# Fitting a minibinder to the KH-like domain of Der

How can a small helical protein cover exposed aromatic rings while satisfying the polar groups around them? The KH-like domain of the GTPase Der from Gloeobacter violaceus poses this problem, with strands that display tyrosine and phenylalanine near threonine, lysine and arginine. All structures and binding outcomes here are computed predictions, not laboratory measurements.

Target sequence: RRVSTSVLNEALQDALLWRSPPASRQGRQGKVYYATQIATNPPTFVLFVNDTKLFKEGYRRYLEGQFRGSLGFEGSPVRFIFRGKP

Starting binder: SEEEERKEEMRILLRSLMNIAEALEEKFERGKIKKSDLPEDFVEDFIDDEELKEKFFKLFELIERGMEALEEVREEVEKIKERARERLEELN

A model of the two together, with the target as the first chain:
Amino acid sequence: RRVSTSVLNEALQDALLWRSPPASRQGRQGKVYYATQIATNPPTFVLFVNDTKLFKEGYRRYLEGQFRGSLGFEGSPVRFIFRGKP
Amino acid sequence: SEEEERKEEMRILLRSLMNIAEALEEKFERGKIKKSDLPEDFVEDFIDDEELKEKFFKLFELIERGMEALEEVREEVEKIKERARERLEELN
């Protein structure tokens, strides 16, 4: 199943509005730039972030849960990949 | 190997950029695009190809002009996709 890039990013913006990403001890704010889908079997989504180390298990599970709920993937096998800046 | 992983990461980014350009065009044509939809920070921070970066910022300017720029928006999206495909070929 494929989800449009527009729909993905609307879901992303809603999730970020409800609960902002964490910041580092040095005050560096976590940021999610964009989400895309790169595969369908299983559905695989890439989230582009500023620093993957800022996105620890708790916040990752929050984003993944929001995506599953908003996009209708509850209980389905789905992959989420976080990519940091080069 | 590390080189193959870096190539795959770049392929993912390049394909994502084509999807982003297409999504912006679609939303623009429907009359639903907002300035906040324009991923200016993403383009600035993730793209190291100056040609692609310049094309995205030109696309953003065309979109902000409104529907009178529709043909120019369509053309710029195609140029972005063409440049991304060139980069993908270079990785083979």
């Amino acid at each position: 199943r494929r989800v449009s890039t527009s729909v993905l990013n609307e879901a992303l913006q809603d999730a970020l509005l409800w609960r902002s990403p964490p910041a580092s001890r040095q005050g560096r704010q976590g940021k999610v730039y964009y989400a895309t889908q790169i595969a369908t079997n299983p559905p695989t989504f890439v989230l582009f972030v500023n620093d993957t180390k800022l996105f620890k298990e708790g916040y990752r599970r929050y984003l993944e849960g929001q995506f599953r709920g908003s996009l209708g993937f509850e209980g389905s096998p789905v992959r989420f990949i976080f990519r940091g800046k080069p | 190997s590390e080189e193959e992983e870096r190539k795959e990461e770049m392929r993912i980014l390049l394909r994502s950029l084509m999807n982003i350009a297409e999504a912006l065009e679609e939303k623009f044509e429907r009359g639903k695009i907002k300035k906040s939809d324009l991923p200016e920070d993403f383009v600035e921070d993730f793209i190291d190809d100056e040609e692609l970066k310049e094309k995205f910022f030109k696309l953003f300017e065309l979109i902000e002009r409104g529907m009178e720029a529709l043909e120019e928006v369509r053309e710029e999206v195609e140029k972005i996709k063409e440049r991304a495909r060139e980069r993908l070929e270079e990785l083979n």

Each design alters the parent sequence, meaning the best binder so far, and is compared with it. Substitutions are always in the binder.

## 1. Phe57 to Leu

Q: Phe57, in helix 3, makes no lasting contact with the target. Gain, loss or no change from Leu?

A: No appreciable change is predicted, so Phe57 stays. Leucine also lacks steady target contacts, which probably explains the indifference.

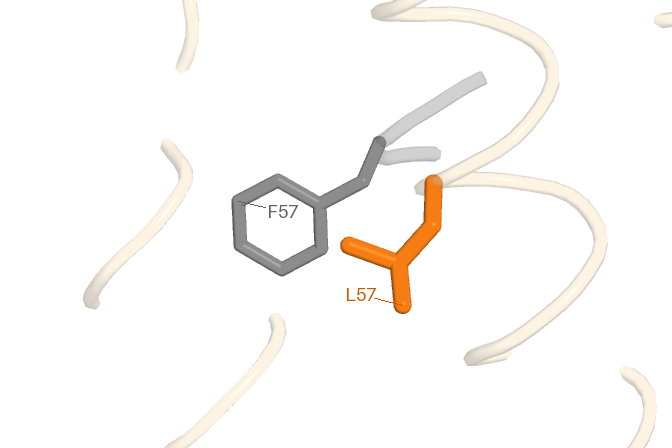
Phe57 to Leu, with the old side chain gray and the new one orange; target residues, blue in close-ups, are too distant to appear. Here and below, any dashes link polar atoms that lie close in one sampled model; the text counts only contacts that most of the models share.

## 2. Asp41 to Tyr

Q: Asp41, in helix 2, forms a salt bridge with target Lys31 and rests against target Tyr33. Does Tyr improve recognition?

A: No, predicted recognition worsens greatly. The new ring only grazes target Tyr33, apparently a poor exchange for a pair of opposite charges.

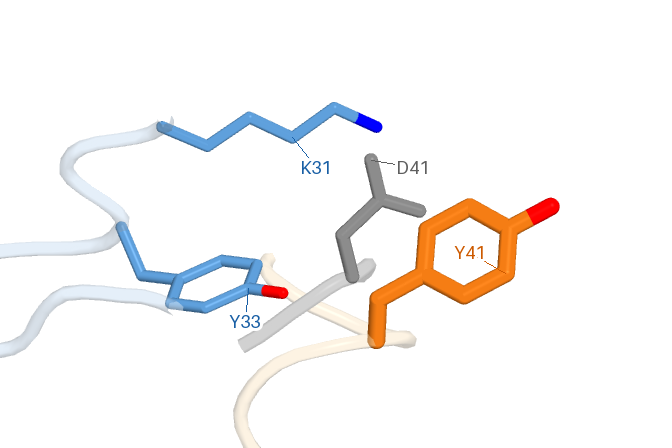
Asp41 to Tyr beside target Lys31 and Tyr33.

## 3. Ser16 to Tyr

Q: Ser16, in helix 1, hydrogen-bonds to target Thr36 and touches target Phe48. Could Tyr weaken the interaction?

A: Yes, it likely weakens it severely. No reliable bound arrangement emerges, perhaps because the ring cannot fit where serine sits.

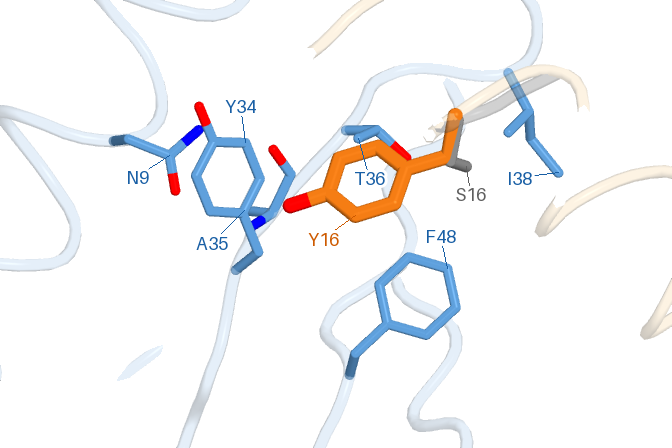
Ser16 to Tyr, overlaid on the parent's pose near target Tyr34, Thr36, Ile38 and Phe48.

## 4. Ser16 to Gln

Q: What verdict would you give Gln in place of the same serine, beside target Thr36 and Phe48?

A: Unfavourable; predicted binding goes down. Glutamine keeps the hydrogen bond and reaches target Ile38, but contacts elsewhere with target Thr5, Val46 and Lys85 are lost. The longer side chain may nudge the partners out of register.

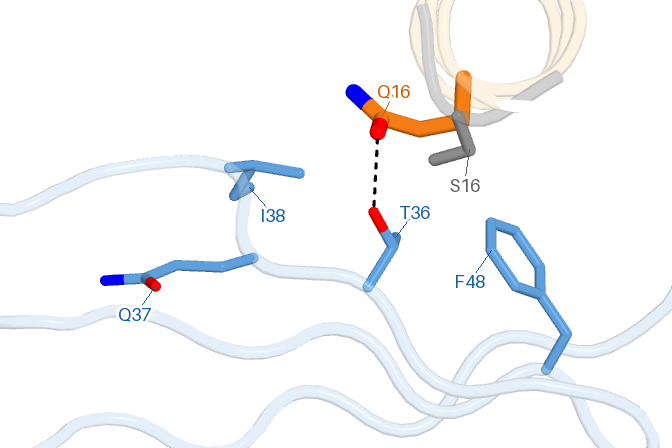
Ser16 to Gln with target Thr36, Gln37, Ile38 and Phe48.

## 5. Phe46 to Met

Q: Phe46, in helix 2, lies against target Tyr33, Phe48, Gly84, Lys85 and Pro86. Gain, loss or no change from Met?

A: A predicted gain, and Met46 joins the parent sequence. It keeps these neighbours except Pro86, which now meets binder Glu9, Met10 and Leu13, while binder Asp45 loses its packing against target Lys85. A flexible hydrophobic chain may let helix 1 settle closer than a rigid ring allows.

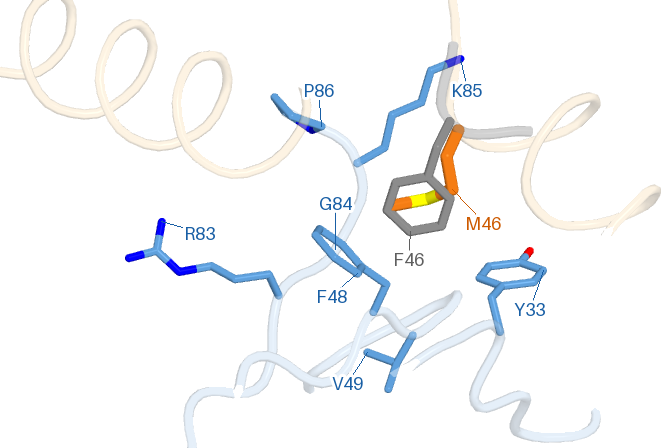
Phe46 to Met among target Tyr33, Phe48, Gly84, Lys85 and Pro86.

## 6. Ser16 to Asn and Phe42 to Tyr

Q: Ser16 hydrogen-bonds to target Thr36, while Phe42, in helix 2, nestles among target Tyr33, Tyr34 and Phe48. Do Asn16 and Tyr42 together improve recognition?

A: No, modelled recognition worsens sharply, and the binder cannot be placed with confidence. Both substitutions add polar bulk near target Phe48, but either could be responsible.

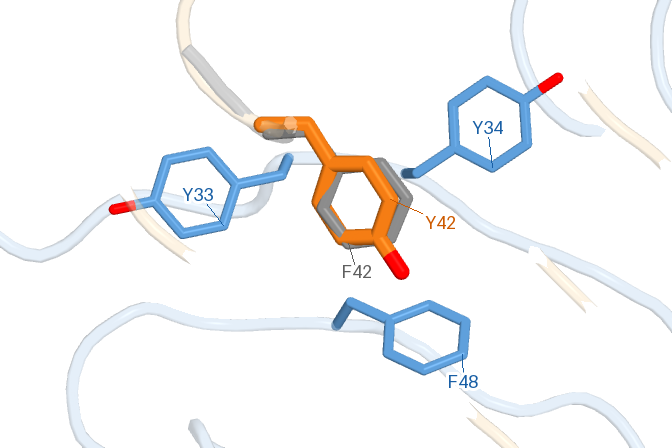
Phe42 to Tyr with target Tyr33, Tyr34 and Phe48.

## 7. Met46 to Trp

Q: Met46 touches target Tyr33, Phe48, Gly84 and Lys85. Could Trp weaken the interaction?

A: Yes, it is expected to. Tryptophan retains those contacts and adds target Arg83, which also gains a backbone hydrogen bond with binder Glu9. However, helix 1 loses target Pro86, suggesting again that a bulky ring holds it away.

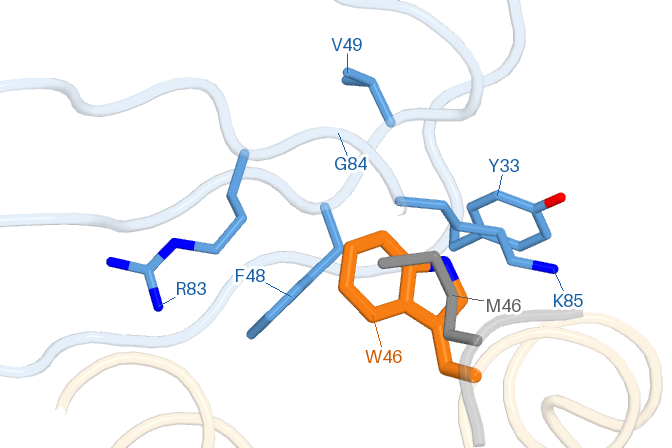
Met46 to Trp with target Tyr33, Phe48, Arg83, Gly84 and Lys85.

## 8. Met10 to Arg and Asp45 to Asn

Q: Met10, in helix 1, touches target Pro86. Asp45, in helix 2, hydrogen-bonds to target Tyr33 and shares a backbone hydrogen bond with target Lys85. What verdict would you give Arg10 with Asn45?

A: Strongly unfavourable; predicted binding drops. Arg10 still meets Pro86, but Asn45 touches Tyr33 without either hydrogen bond, and binder Asp41 loses its salt bridge. Both substitutions make the binder more positive, which may suit this lysine-bordered site poorly, though their effects cannot be separated.

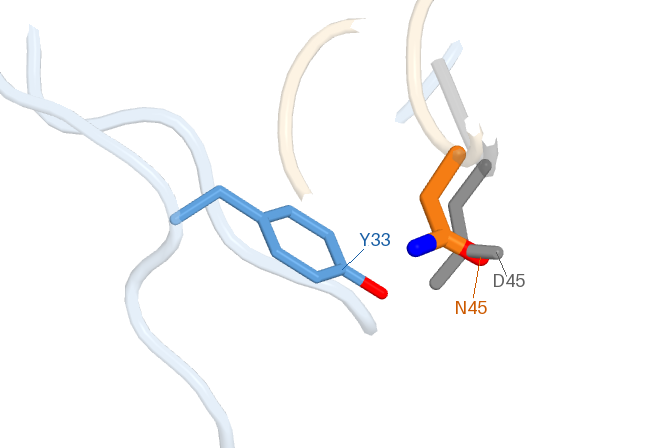
Asp45 to Asn beside target Tyr33.

## 9. Met46 to Val

Q: Met46 spans from the target's Tyr33 and Phe48 to its Gly84 and Lys85. Gain, loss or no change from Val?

A: A large predicted loss. Valine reaches only Tyr33, and helix 1 lets go of target Pro86. Hydrophobicity seems insufficient without length, and valine's branching also tends to disfavour helices.

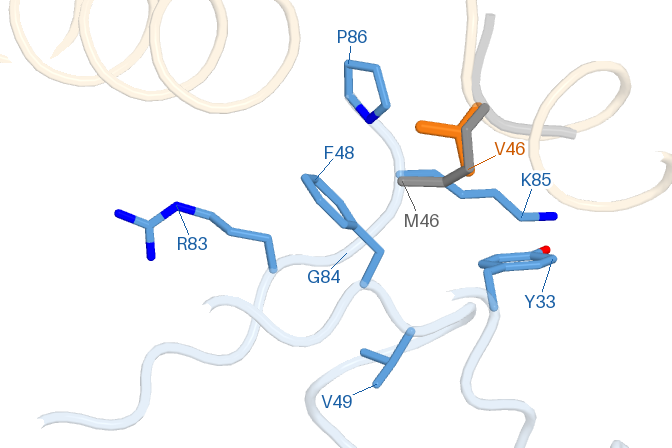
Met46 to Val with target Tyr33, Phe48, Gly84, Lys85 and Pro86.

## 10. Pro39 to Lys and Met46 to Arg

Q: Pro39, in a loop, leans on target Tyr34, and Met46 sits against target Tyr33 and Phe48. Do Lys39 and Arg46 confer improved recognition?

A: No, computed recognition is much worse. Lys39 adds a backbone hydrogen bond with Tyr34, and Arg46 bonds to the backbone of target Val49 and Arg83 but leaves the aromatic rings. Losing that hydrophobic contact may outweigh the new bonds, although neither substitution is tested alone.

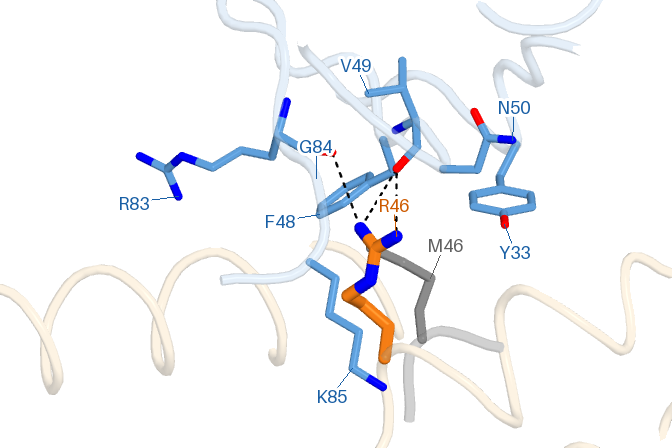
Met46 to Arg with target Tyr33, Phe48, Val49 and Arg83.

## 11. Leu13 to Phe and Arg30 to Lys

Q: In helix 1, Leu13 contacts target Phe48 and Pro86, while Arg30 has no regular target partner. Could Phe13 with Lys30 weaken the interaction?

A: Unlikely; they are predicted to strengthen it, and both are carried forward. Phe13 keeps leucine's partners, and Lys30 remains off the interface. A broader ring may cover Phe48 and Pro86 better, but no new contacts explain the gain, and the credit belongs to the pair.

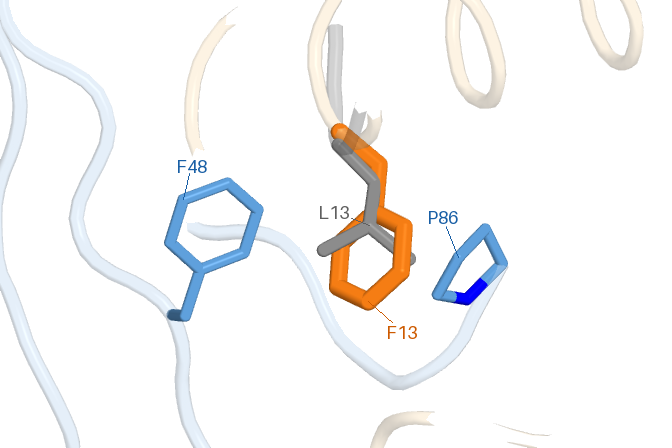
Leu13 to Phe beside target Phe48 and Pro86.

## 12. Met46 to Gln

Q: Met46 still adjoins target Tyr33, Phe48, Gly84 and Lys85. What verdict would you give the similarly sized Gln?

A: Unfavourable; modelled binding falls steeply. Glutamine hydrogen-bonds to the Lys85 backbone but gives up Phe48 and Gly84. With length roughly matched, polarity is the likely problem.

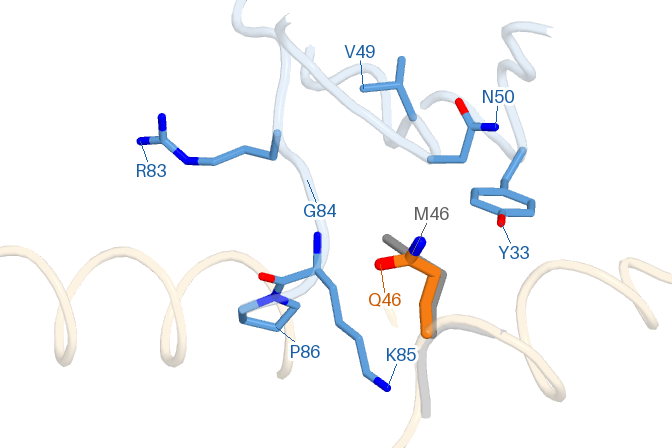
Met46 to Gln with target Tyr33, Gly84 and Lys85.

## 13. Pro39 to Asn

Q: The loop residue Pro39 rests against target Tyr34. Gain, loss or no change from Asn?

A: A computed gain, so Asn39 enters the parent sequence. It stays against Tyr34, and both it and binder Asp37 gain backbone hydrogen bonds with that residue. Removing proline's ring frees a backbone NH and may let the loop adjust, apparently outweighing lost contacts such as that between binder Phe42 and target Phe48.

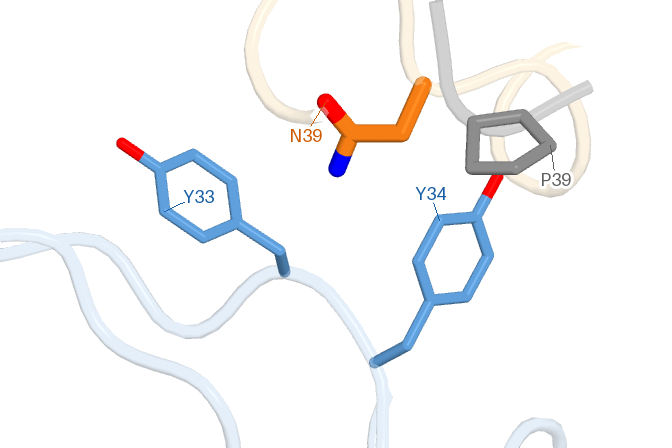
Pro39 to Asn beside target Tyr33 and Tyr34.

## 14. Ala21 to Val

Q: Ala21, in helix 1, has no persistent contact with the target. Does Val improve recognition?

A: No, predicted recognition worsens greatly. Valine also stays clear of the target, and binder Phe42 even regains target Phe48, so the contacts do not explain this. The branched side chain might disturb the binder's own fold.

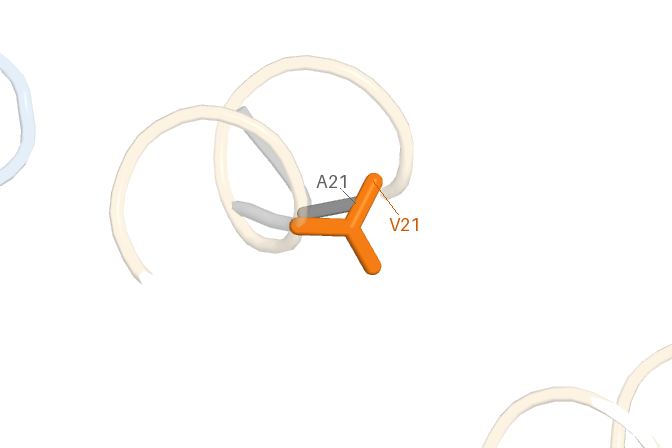
Ala21 to Val, with no target residue near enough to draw.

## 15. Ala23 to Asp

Q: Ala23, in helix 1, fits against Thr5 and Ser6 of a target helix. Could Asp weaken the interaction?

A: Yes, a severe weakening is expected. Aspartate adds a hydrogen bond to the Ser6 backbone, but target Thr36 loses its bond with binder Ser16 and its contact with binder Ile20. Binder Asn39 also shifts its hydrogen bond from target Tyr34 to Tyr33. Accommodating the carboxylate probably displaces helix 1.

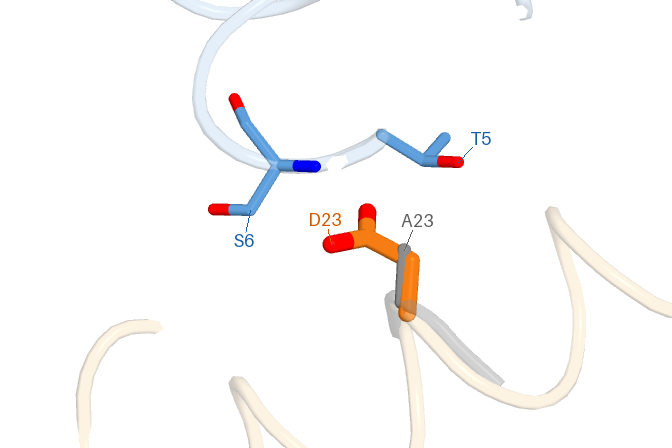
Ala23 to Asp beside target Thr5 and Ser6.

## 16. Met46 to Glu

Q: Met46 lies between the target's aromatic rings and its Lys85. What verdict would you give Glu?

A: Unfavourable; predicted binding goes far down. Like glutamine, glutamate bonds to the Lys85 backbone and abandons target Phe48 and Gly84. Binder Met10 and Phe13 also lose target Pro86. A nearby positive charge seemingly cannot repay the lost hydrophobic packing.

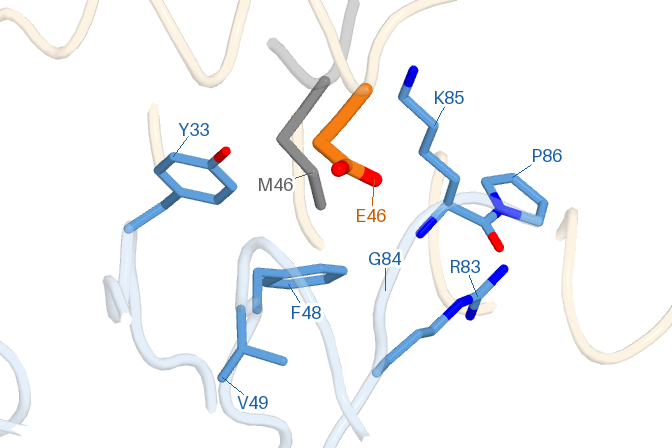
Met46 to Glu with target Tyr33, Phe48, Gly84, Lys85 and Pro86.

## What this target wants

The best binder is design 13, which carries Leu13 to Phe, Arg30 to Lys, Pro39 to Asn and Phe46 to Met. It is predicted to bind far better than the start, with a confidently modelled interface.

Final sequence: SEEEERKEEMRIFLRSLMNIAEALEEKFEKGKIKKSDLNEDFVEDMIDDEELKEKFFKLFELIERGMEALEEVREEVEKIKERARERLEELN

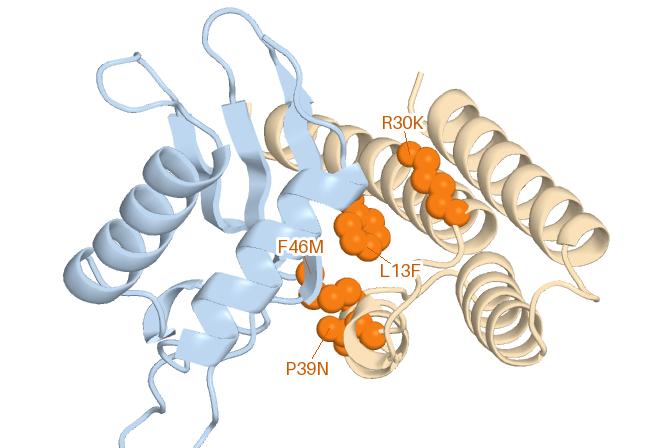
The final complex, with the target pale blue, the binder pale orange and substituted side chains as orange spheres.

The predictions favour a hydrophobic centre, with binder Phe13, Ile20, Phe42 and Met46 covering target Tyr33, Tyr34 and Phe48. Position 46 does best with a long, flexible, nonpolar chain. Aromatic rings do less well there, and short, polar or charged chains do much worse. Small residues are preferred at binder positions 16 and 23, where helix 1 approaches the target closely.

Around that centre, the predictions favour Asn39 in a loop that hydrogen-bonds to target Tyr34, Asp41 paired with target Lys31, and probably Asp45 bonded to target Tyr33. They argue against valine at binder position 21, even though it lies off the interface, and against gaining a hydrogen bond by sacrificing the hydrophobic fit at position 46.